Editing a nanobody against a carboxymuconolactone decarboxylase-like protein

The target was a bacterial carboxymuconolactone decarboxylase-like domain-containing protein.

Target sequence: MTSAPSSKSREAVRDFVPKLIELSETVLYGDVWQRPGLAKRDRSLVTIAALLALGRVDQLKVHVGRAIDNGVTEDEISELITHLAFYAGWPAAMSAASAAKAALDADKT

Starting nanobody, numbered sequentially along the chain: QVQLQESGGGLVQPGGSLRLSCAASGFTLSHHAMSWVRQAPGEGREWVSDIYGHDGSTYYADSVKGRFTIARDNVKNTLYLLMDSLKSDDTAVYYCARAGGSRDPDSGYEYWGQGTQVTVSS

This is the structural model for those sequences.
Amino acid sequence: MTSAPSSKSREAVRDFVPKLIELSETVLYGDVWQRPGLAKRDRSLVTIAALLALGRVDQLKVHVGRAIDNGVTEDEISELITHLAFYAGWPAAMSAASAAKAALDADKT
Amino acid sequence: QVQLQESGGGLVQPGGSLRLSCAASGFTLSHHAMSWVRQAPGEGREWVSDIYGHDGSTYYADSVKGRFTIARDNVKNTLYLLMDSLKSDDTAVYYCARAGGSRDPDSGYEYWGQGTQVTVSS
Repeated sequence: MTSAPSSKSREAVRDFVPKLIELSETVLYGDVWQRPGLAKRDRSLVTIAALLALGRVDQLKVHVGRAIDNGVTEDEISELITHLAFYAGWPAAMSAASAAKAALDADKT
Repeated sequence: QVQLQESGGGLVQPGGSLRLSCAASGFTLSHHAMSWVRQAPGEGREWVSDIYGHDGSTYYADSVKGRFTIARDNVKNTLYLLMDSLKSDDTAVYYCARAGGSRDPDSGYEYWGQGTQVTVSS
């Protein structure tokens, strides 16, 4: 048996921004995401909402996969995107829909 | 029926190694975020490690990084924690847990195993 690798996107840039990657691994994912008081499922929904509103579709794809792993359903992601079209704008919601569908389709095999 | 069953704990000397197993039934491990969480006597639960289903990415608490490895065997549907260079501070009951839609915001885990004891003493 073997350990699972680190994130591909983080590995691709680790030699260029090693401190950023260290902080992502130890503080963001190793501390903030592990804090009680907000469940991992809810953290995923909040993260997707922020990435949608900021137009960060590459990071959104990653966080859609993480949300599924944390117990968010595909139907809930669809409802989230529909809901946020009215708060973050229609173009942001359509870009998020395209990115989320791509991520969900990539997990299907 | 979702079930998680840990095994592999025991008494070990400082510097020693153990492999913990968590057999999962009722669901497919690789479709979920899975965690190891430990609890020392008289203390709260401490997150140890995560493995994510969709991309296999892994994360570790600072206290165990470089010494512990989380892994899974999708054929056996079993999660592992490989522990090296064990210290007395690693003494705890170790639980595997599945992330999910828990109504308890403090845990974030929907299902837990019963735990396996790891004791590190000379």

All structures and binding outcomes described here were computed, not measured.

The first mutant changed the nanobody's Tyr52 to Arg, in CDR2, and came out far behind the baseline, the starting design, in the prediction. The tyrosine had rested against Arg66 and Asp69 on a target helix, whereas the mutant could not be placed reliably on the target. Losing the ring or bringing a positive charge near Arg66 may have been responsible.

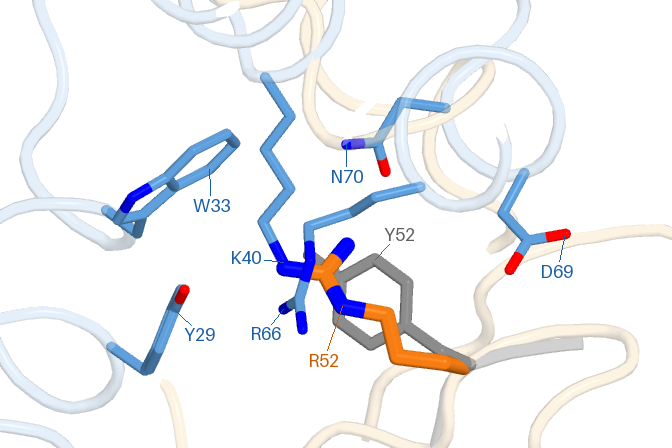
Tyr52 to Arg overlaid on the baseline pose, with the old side chain gray, the new one orange and target residues, including Arg66 and Asp69, blue. Throughout, dashed lines are the polar contacts of just the one model drawn; the text goes by what most predictions agree on, which may be fewer bonds.

Changing His54 to Glu, also in CDR2, was predicted to be strongly deleterious. The histidine had lain against the target's Gly65, Arg66 and Asp69, hydrogen bonding to Asp69 through both backbone and side chain. No dependable binding mode emerged with glutamate, plausibly because its negative charge repelled that aspartate.

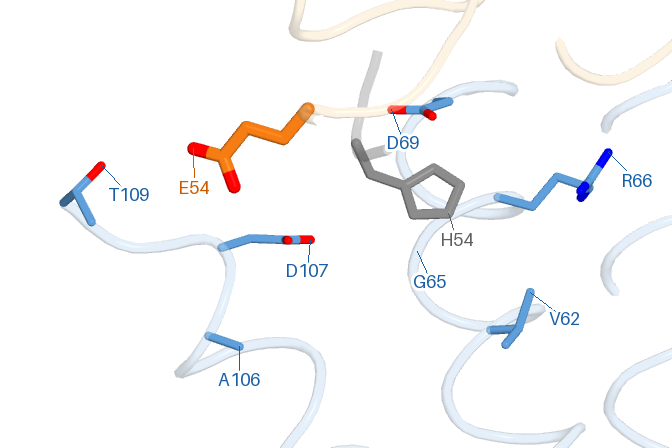
His54 to Glu on the baseline pose, near the target's Gly65, Arg66 and Asp69.

Tyr52 to Gly, combined with Gly100 to Asn in CDR3, underperformed badly in silico. Glycine left no side chain to cover the target's Arg66 and Asp69, while asparagine added bulk where the binder had only grazed the target's Asn70 and Gly71. The modelled complex was uncertain, and either edit could have been the cause.

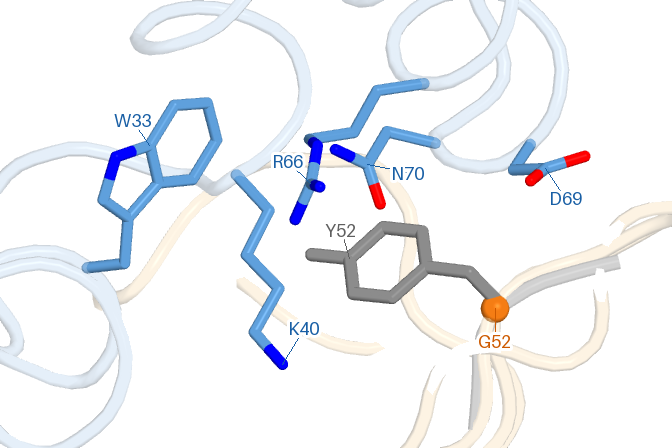
Tyr52 to Gly on the baseline pose, beside target residues Arg66, Asp69 and Asn70.

The next mutant paired Tyr52 to Asn with Tyr59 to Ala in CDR2, and fell far behind in the prediction. Tyr59 had hydrogen bonded to the target's Arg10 and Arg66 and leaned on its Tyr29. The edits thus removed two rings from around Arg66, which may be why no convincing pose remained.

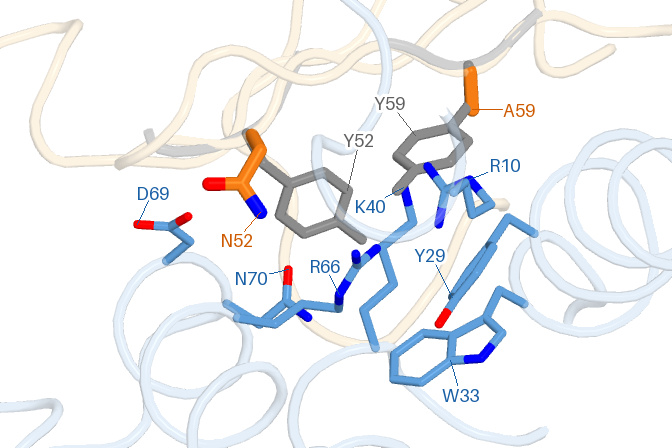
Tyr52 to Asn and Tyr59 to Ala on the baseline pose, with the target's Arg10, Tyr29 and Arg66.

Ala33 to Tyr in CDR1, together with His54 to Ile, was predicted to be highly deleterious. Ala33 had sat against the target's Asp69, the two backbones joined by a hydrogen bond. A tyrosine may not have fitted so close an approach, and isoleucine had no polar side chain to offer Asp69, but the mutant's placement was too uncertain to tell.

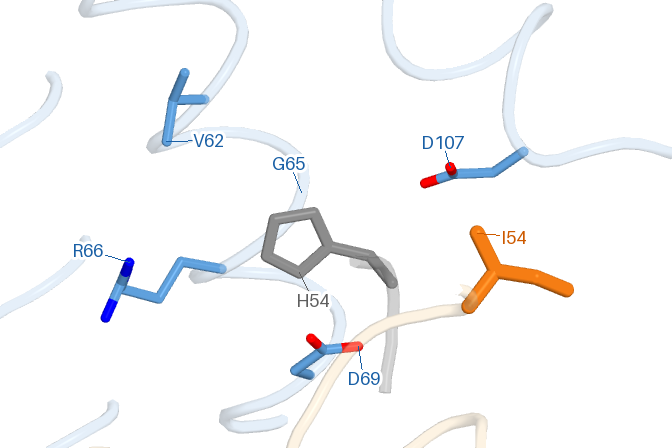
His54 to Ile on the baseline pose, facing target residues Gly65, Arg66 and Asp69.

With Tyr52 to Trp and Gly100 to Asn, the nanobody underperformed by a wide margin in silico. An aromatic ring was still available for the target's Arg66 and Asp69, yet no reliable complex resulted. The larger ring may have fitted poorly, or the binder may have needed the flexibility of Gly100.

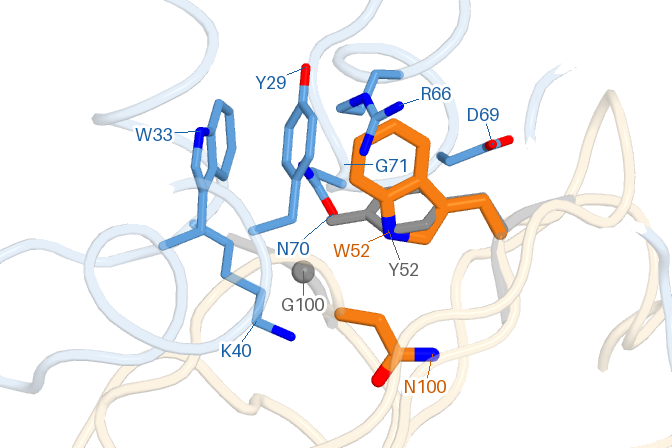
Tyr52 to Trp and Gly100 to Asn on the baseline pose, near the target's Arg66, Asp69, Asn70 and Gly71.

Tyr52 to Ile plus His54 to Leu came out far behind in the prediction. Two flat rings with polar groups gave way to branched hydrocarbons, and the binding mode became unclear. Hydrophobic bulk alone was probably a poor match for the target's charged Arg66 and Asp69.

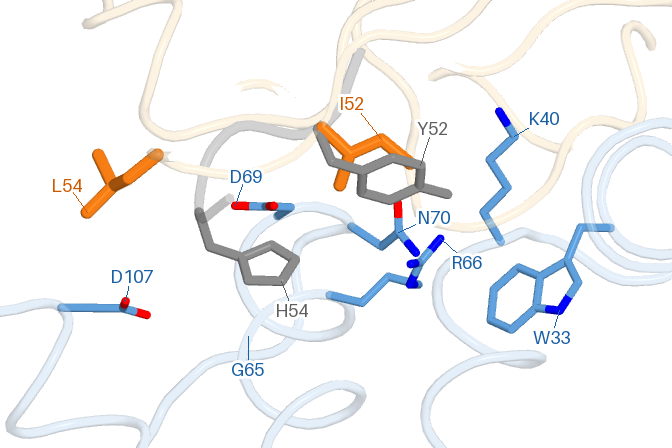
Tyr52 to Ile and His54 to Leu on the baseline pose, around target residues Arg66 and Asp69.

His31 to Lys in CDR1 and Ala99 to Ser in CDR3 were together predicted to be deleterious, though less so than the preceding edits. His31 had only brushed the target's Ile68 and Asp69, and Ala99 its Lys40, Asp69 and Asn70. The mutant had no trustworthy pose, which such faint contacts did not explain.

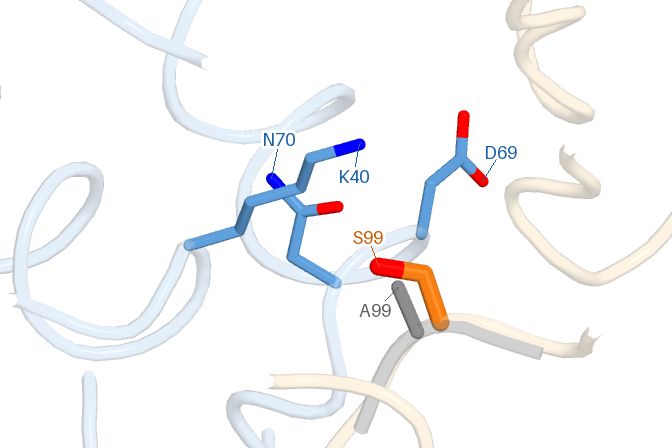
Ala99 to Ser, with the target's Lys40, Asp69 and Asn70.

A mutant carrying Asp50 to His and Tyr59 to Asp, both in CDR2, underperformed severely in silico. Asp50 had formed a salt bridge with the target's Lys40 and a hydrogen bond with its Gln34. Histidine lacked the charge for that bridge, and aspartate at 59 lacked the tyrosine's reach and surface. Either loss could explain why the mutant found no well-defined position.

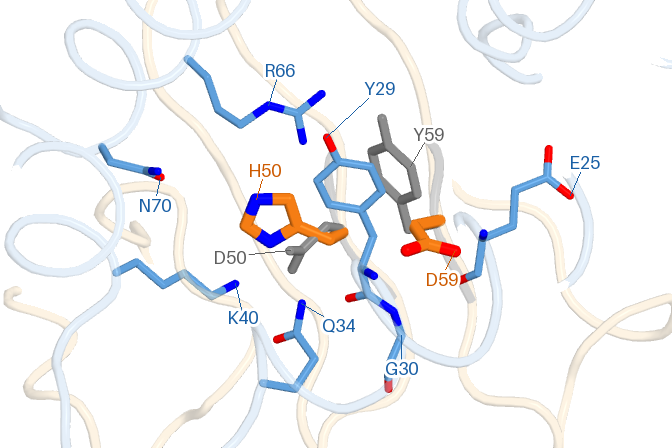
Asp50 to His and Tyr59 to Asp on the baseline pose, with target residues Tyr29, Gln34, Lys40 and Arg66.

Thr28 to Pro in CDR1, with His54 to Tyr, was predicted to be neutral, and the baseline was kept. Neither residue at 28 made steady contact. Tyr54 retained the backbone hydrogen bond to the target's Asp69 and extended its contacts to the target's Val62, but gave up the side-chain bond to Asp69. The added surface may have offset that loss.

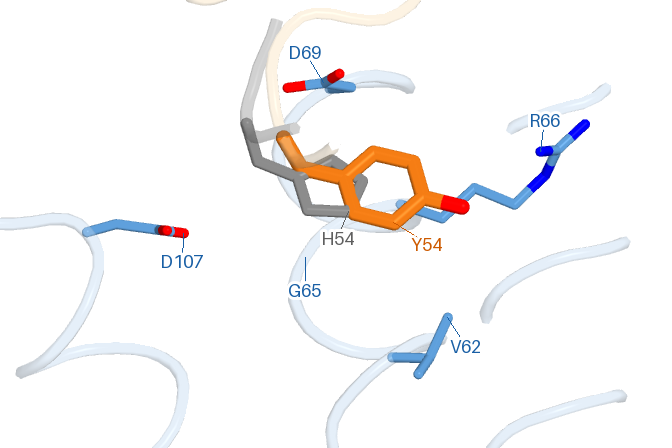
His54 to Tyr, beside the target's Val62, Gly65, Arg66 and Asp69.

Tyr52 to Phe, accompanied by Gly100 to Asn, came out far behind in the prediction. The ring that had met the target's Arg66 and Asp69 lost only its hydroxyl, yet the complex could not be modelled with confidence. The hydroxyl may have mattered, but every mutant containing Asn100 had fared poorly, so the two explanations could not be separated.

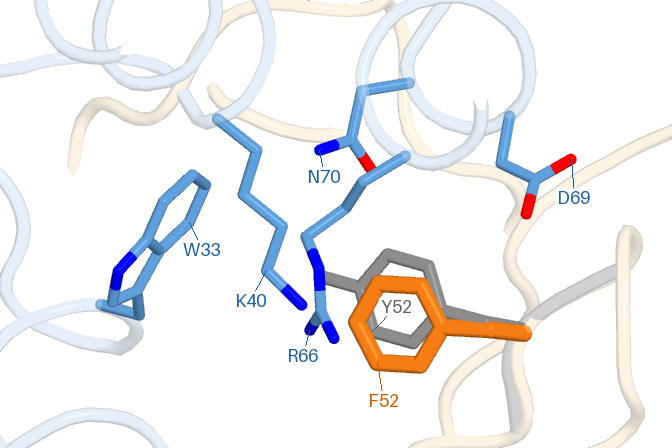
Tyr52 to Phe on the baseline pose, among target residues Trp33, Lys40, Arg66 and Asp69.

Thr58 to His in CDR2, combined with Arg103 to Ser in CDR3, outperformed the baseline in silico. Position 58 shifted its contact from Ala4 to Ser6 in the target's N-terminal loop. Arg103 had lacked a steady partner, whereas Ser103 hydrogen bonded to the target's Asp42, and the backbone of the binder's Gly101 gained a bond to the target's Arg41. Removing a long, positive side chain may have let CDR3 approach that arginine, although neither edit was tested alone. The framework's Arg19 and Thr69 lost touch with the target's Met1 and Ser3. Both edits entered the baseline.

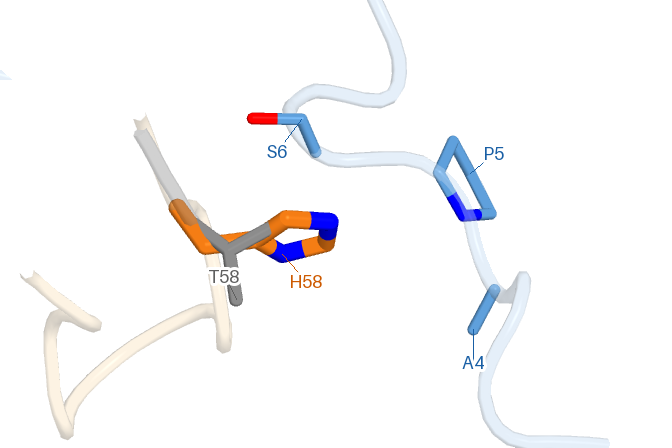
Thr58 to His, alongside the target's Ala4, Pro5 and Ser6.

On this new baseline, Ala33 to Arg with Tyr52 to Asn was predicted to be strongly deleterious. Both original residues had pressed against the target's Asp69, and the mutant had no credible pose. Arginine can pair with aspartate, but any such attraction was perhaps outweighed by crowding at 33 or the missing ring at 52.

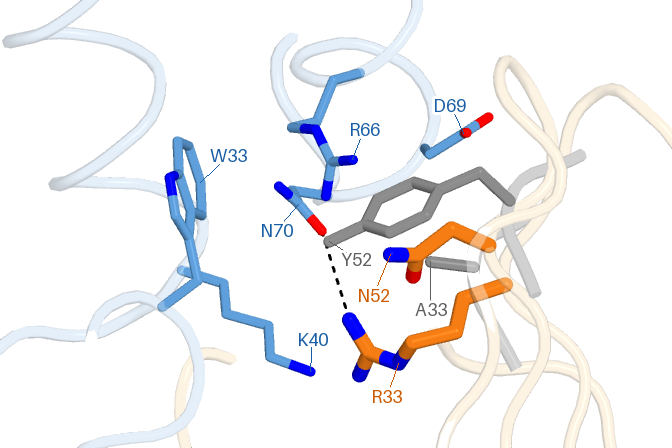
Ala33 to Arg and Tyr52 to Asn, near target residues Arg66, Asp69 and Asn70.

The single edit Ser57 to Gly, in CDR2, came out ahead in the prediction. Serine's hydrogen bond to the target's Arg66 disappeared, and glycine only skimmed that residue and the target's Pro5. Nearby, however, the binder's His54 traded its contact with Arg66 for contacts with the target's Ile68 and Asp107, including a hydrogen bond to the latter. Glycine permits backbone angles that other residues resist, so it may have let the loop settle more favorably. Gly57 was carried forward.

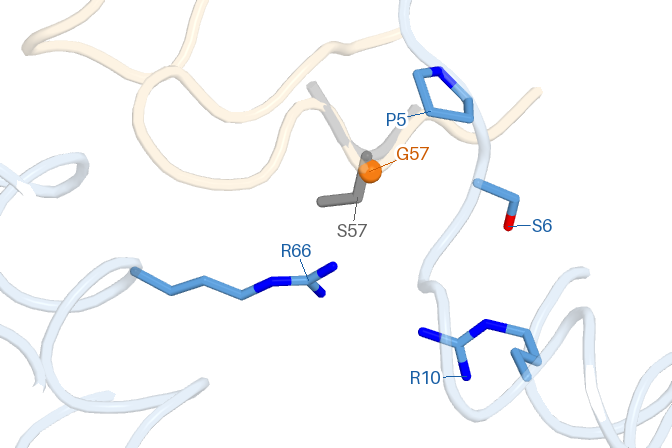
Ser57 to Gly, with the target's Pro5, Ser6, Arg10 and Arg66.

Asp55 to Ser in CDR2 and Tyr109 to Asn in CDR3 together underperformed heavily in silico. Ser55 still touched the target's Arg66 and formed hydrogen bonds with its Asp69, but the salt bridge from Asp55 to Arg66 was gone. Asn109 lost the tyrosine's hydrogen bond to the target's Lys40. Elsewhere in the binder, Tyr52 gained a bond to Arg66 while Tyr59 stopped resting against it. The new bonds apparently could not repay the losses.

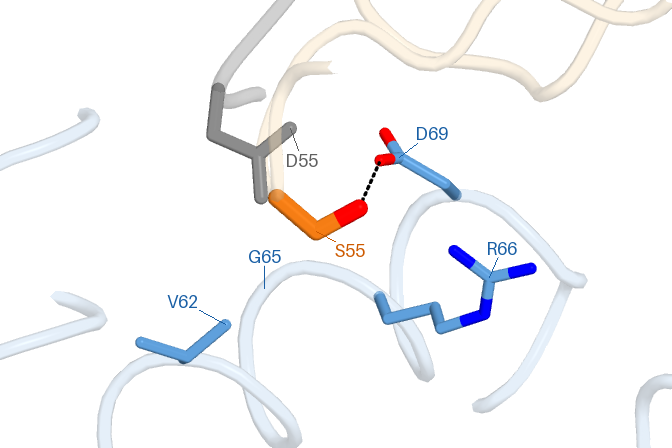
Asp55 to Ser, facing target residues Val62, Gly65, Arg66 and Asp69.

His54 to Asn with His58 to Ala landed far behind the baseline in the prediction. Asn54 kept the backbone bond to the target's Asp69 and reached the backbone of its Val62, but lost the side-chain bonds to Asp69 and Asp107 and the contact with Ile68. Ala58 made a backbone hydrogen bond with the target's Pro5 in place of histidine's broader hold on Ala4 through Ser6. The smaller side chains probably covered these sites less well.

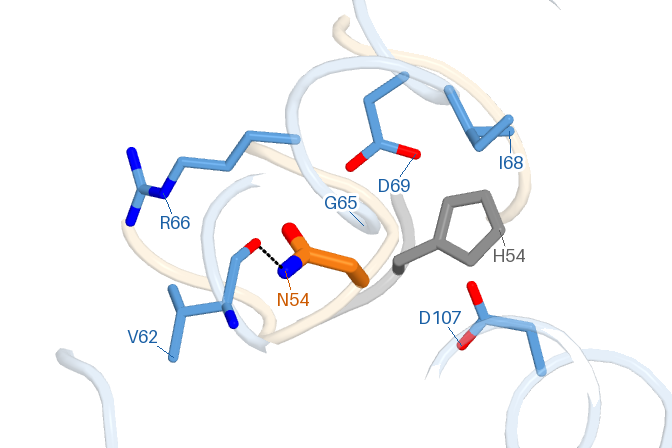
His54 to Asn, among the target's Val62, Gly65, Ile68, Asp69 and Asp107.

Changing His58 to Thr, along with Pro105 to Ser in CDR3, was predicted to be deleterious. Threonine kept the hydrogen bond to the backbone of the target's Ala4 but no longer reached Pro5 or Ser6, and Ser105 lost proline's contact with the target's Gly37. Among other shifts, the binder's Ser103 lost a bond to the target's Arg41, while its Ser35 gained one to the target's Lys40. The result fitted a useful role for His58, Pro105 or both.

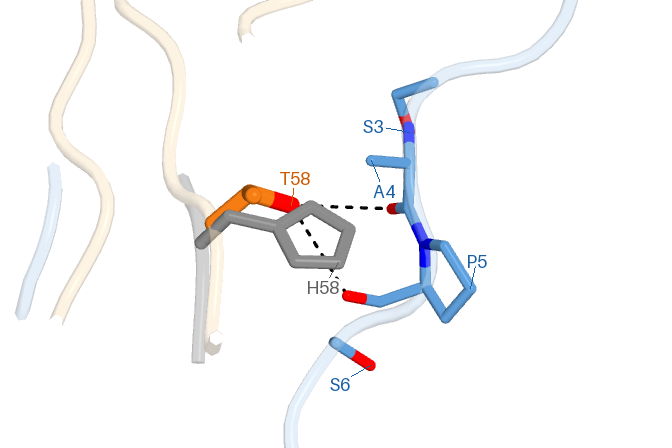
His58 to Thr, beside target residues Ser3, Ala4, Pro5 and Ser6.

Thr28 to Pro paired with Ala99 to Val outperformed the baseline in silico. Where alanine had made only glancing contact, valine settled against the target's Lys40 and Asn70. The binder's His31 gained a hydrogen bond to the target's Asp107, although Tyr109 in CDR3 lost its bond to Lys40. Valine plausibly filled a small gap, but Pro28, while making no steady contact, could have helped by shaping CDR1. Both edits joined the baseline.

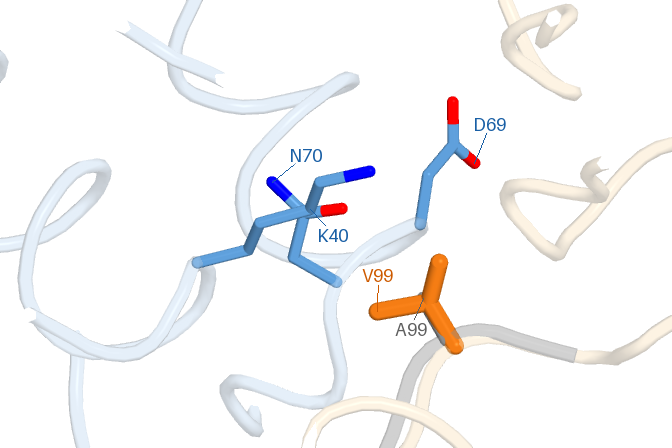
Ala99 to Val, with the target's Lys40, Asp69 and Asn70.

Gly57 to Phe came out behind in the prediction and was not kept. The ring added contacts with the target's Ser7, Arg10 and Arg66, and the binder also gained some with the target's Ser3 and Ala4. In the framework, however, Trp47 lost its hydrogen bond to the target's Gln34, and Lys65 its contact with the target's Thr26. As with serine, a side chain here may have cost more in overall fit than it gained locally.

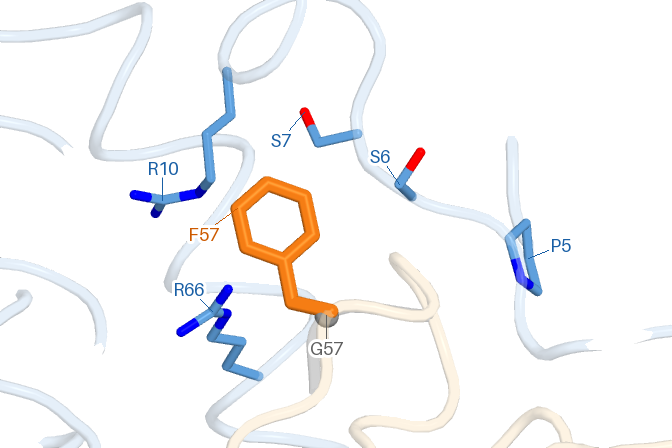
Gly57 to Phe, near target residues Ser7, Arg10 and Arg66.

The best design carried Thr28 to Pro, Ser57 to Gly, Thr58 to His, Ala99 to Val and Arg103 to Ser. It came out far ahead of the starting nanobody in the prediction, with a confidently modelled interface.

Final sequence: QVQLQESGGGLVQPGGSLRLSCAASGFPLSHHAMSWVRQAPGEGREWVSDIYGHDGGHYYADSVKGRFTIARDNVKNTLYLLMDSLKSDDTAVYYCARVGGSSDPDSGYEYWGQGTQVTVSS

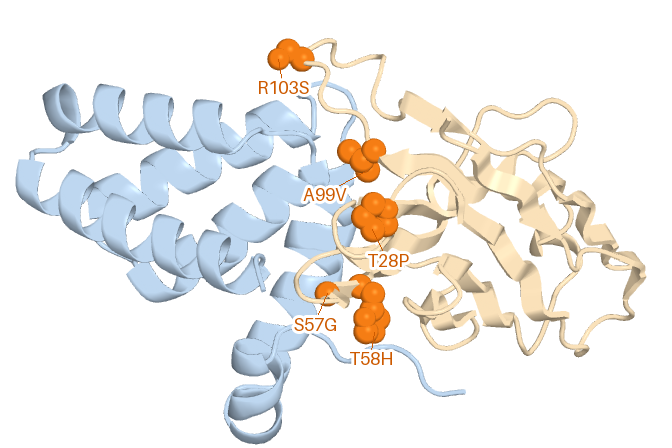
The final complex, with the target pale blue, the binder pale orange and side chains that differ from the start as orange spheres.

Overall, the predictions favored a binder whose CDR2 met the target helix bearing Arg66 and Asp69 with polar rings: tyrosine at 52 and 59, and histidine at 54, where tyrosine was also tolerated in the starting design. The binder's Asp50 and Asp55 supplied opposite charges for the target's Lys40 and Arg66, and its small Ala33 lay backbone to backbone with Asp69. Framework residues contributed too, with Trp47 against the target's Gly30 and Gln34 and Lys65 paired with its Glu25.

Around that core, the predictions favored glycine at binder position 57, histidine at 58 along the target's N-terminal loop, a compact valine at 99, a small polar serine at 103 and proline at 105. They disfavored arginine at 52, an acidic residue at 54 and bulk at 57, each tested alone. On the less certain evidence of paired edits, they also argued against other replacements of Tyr52, large residues at 33, aliphatic ones at 54, asparagine at 100, and giving up Tyr59 or either CDR2 salt bridge.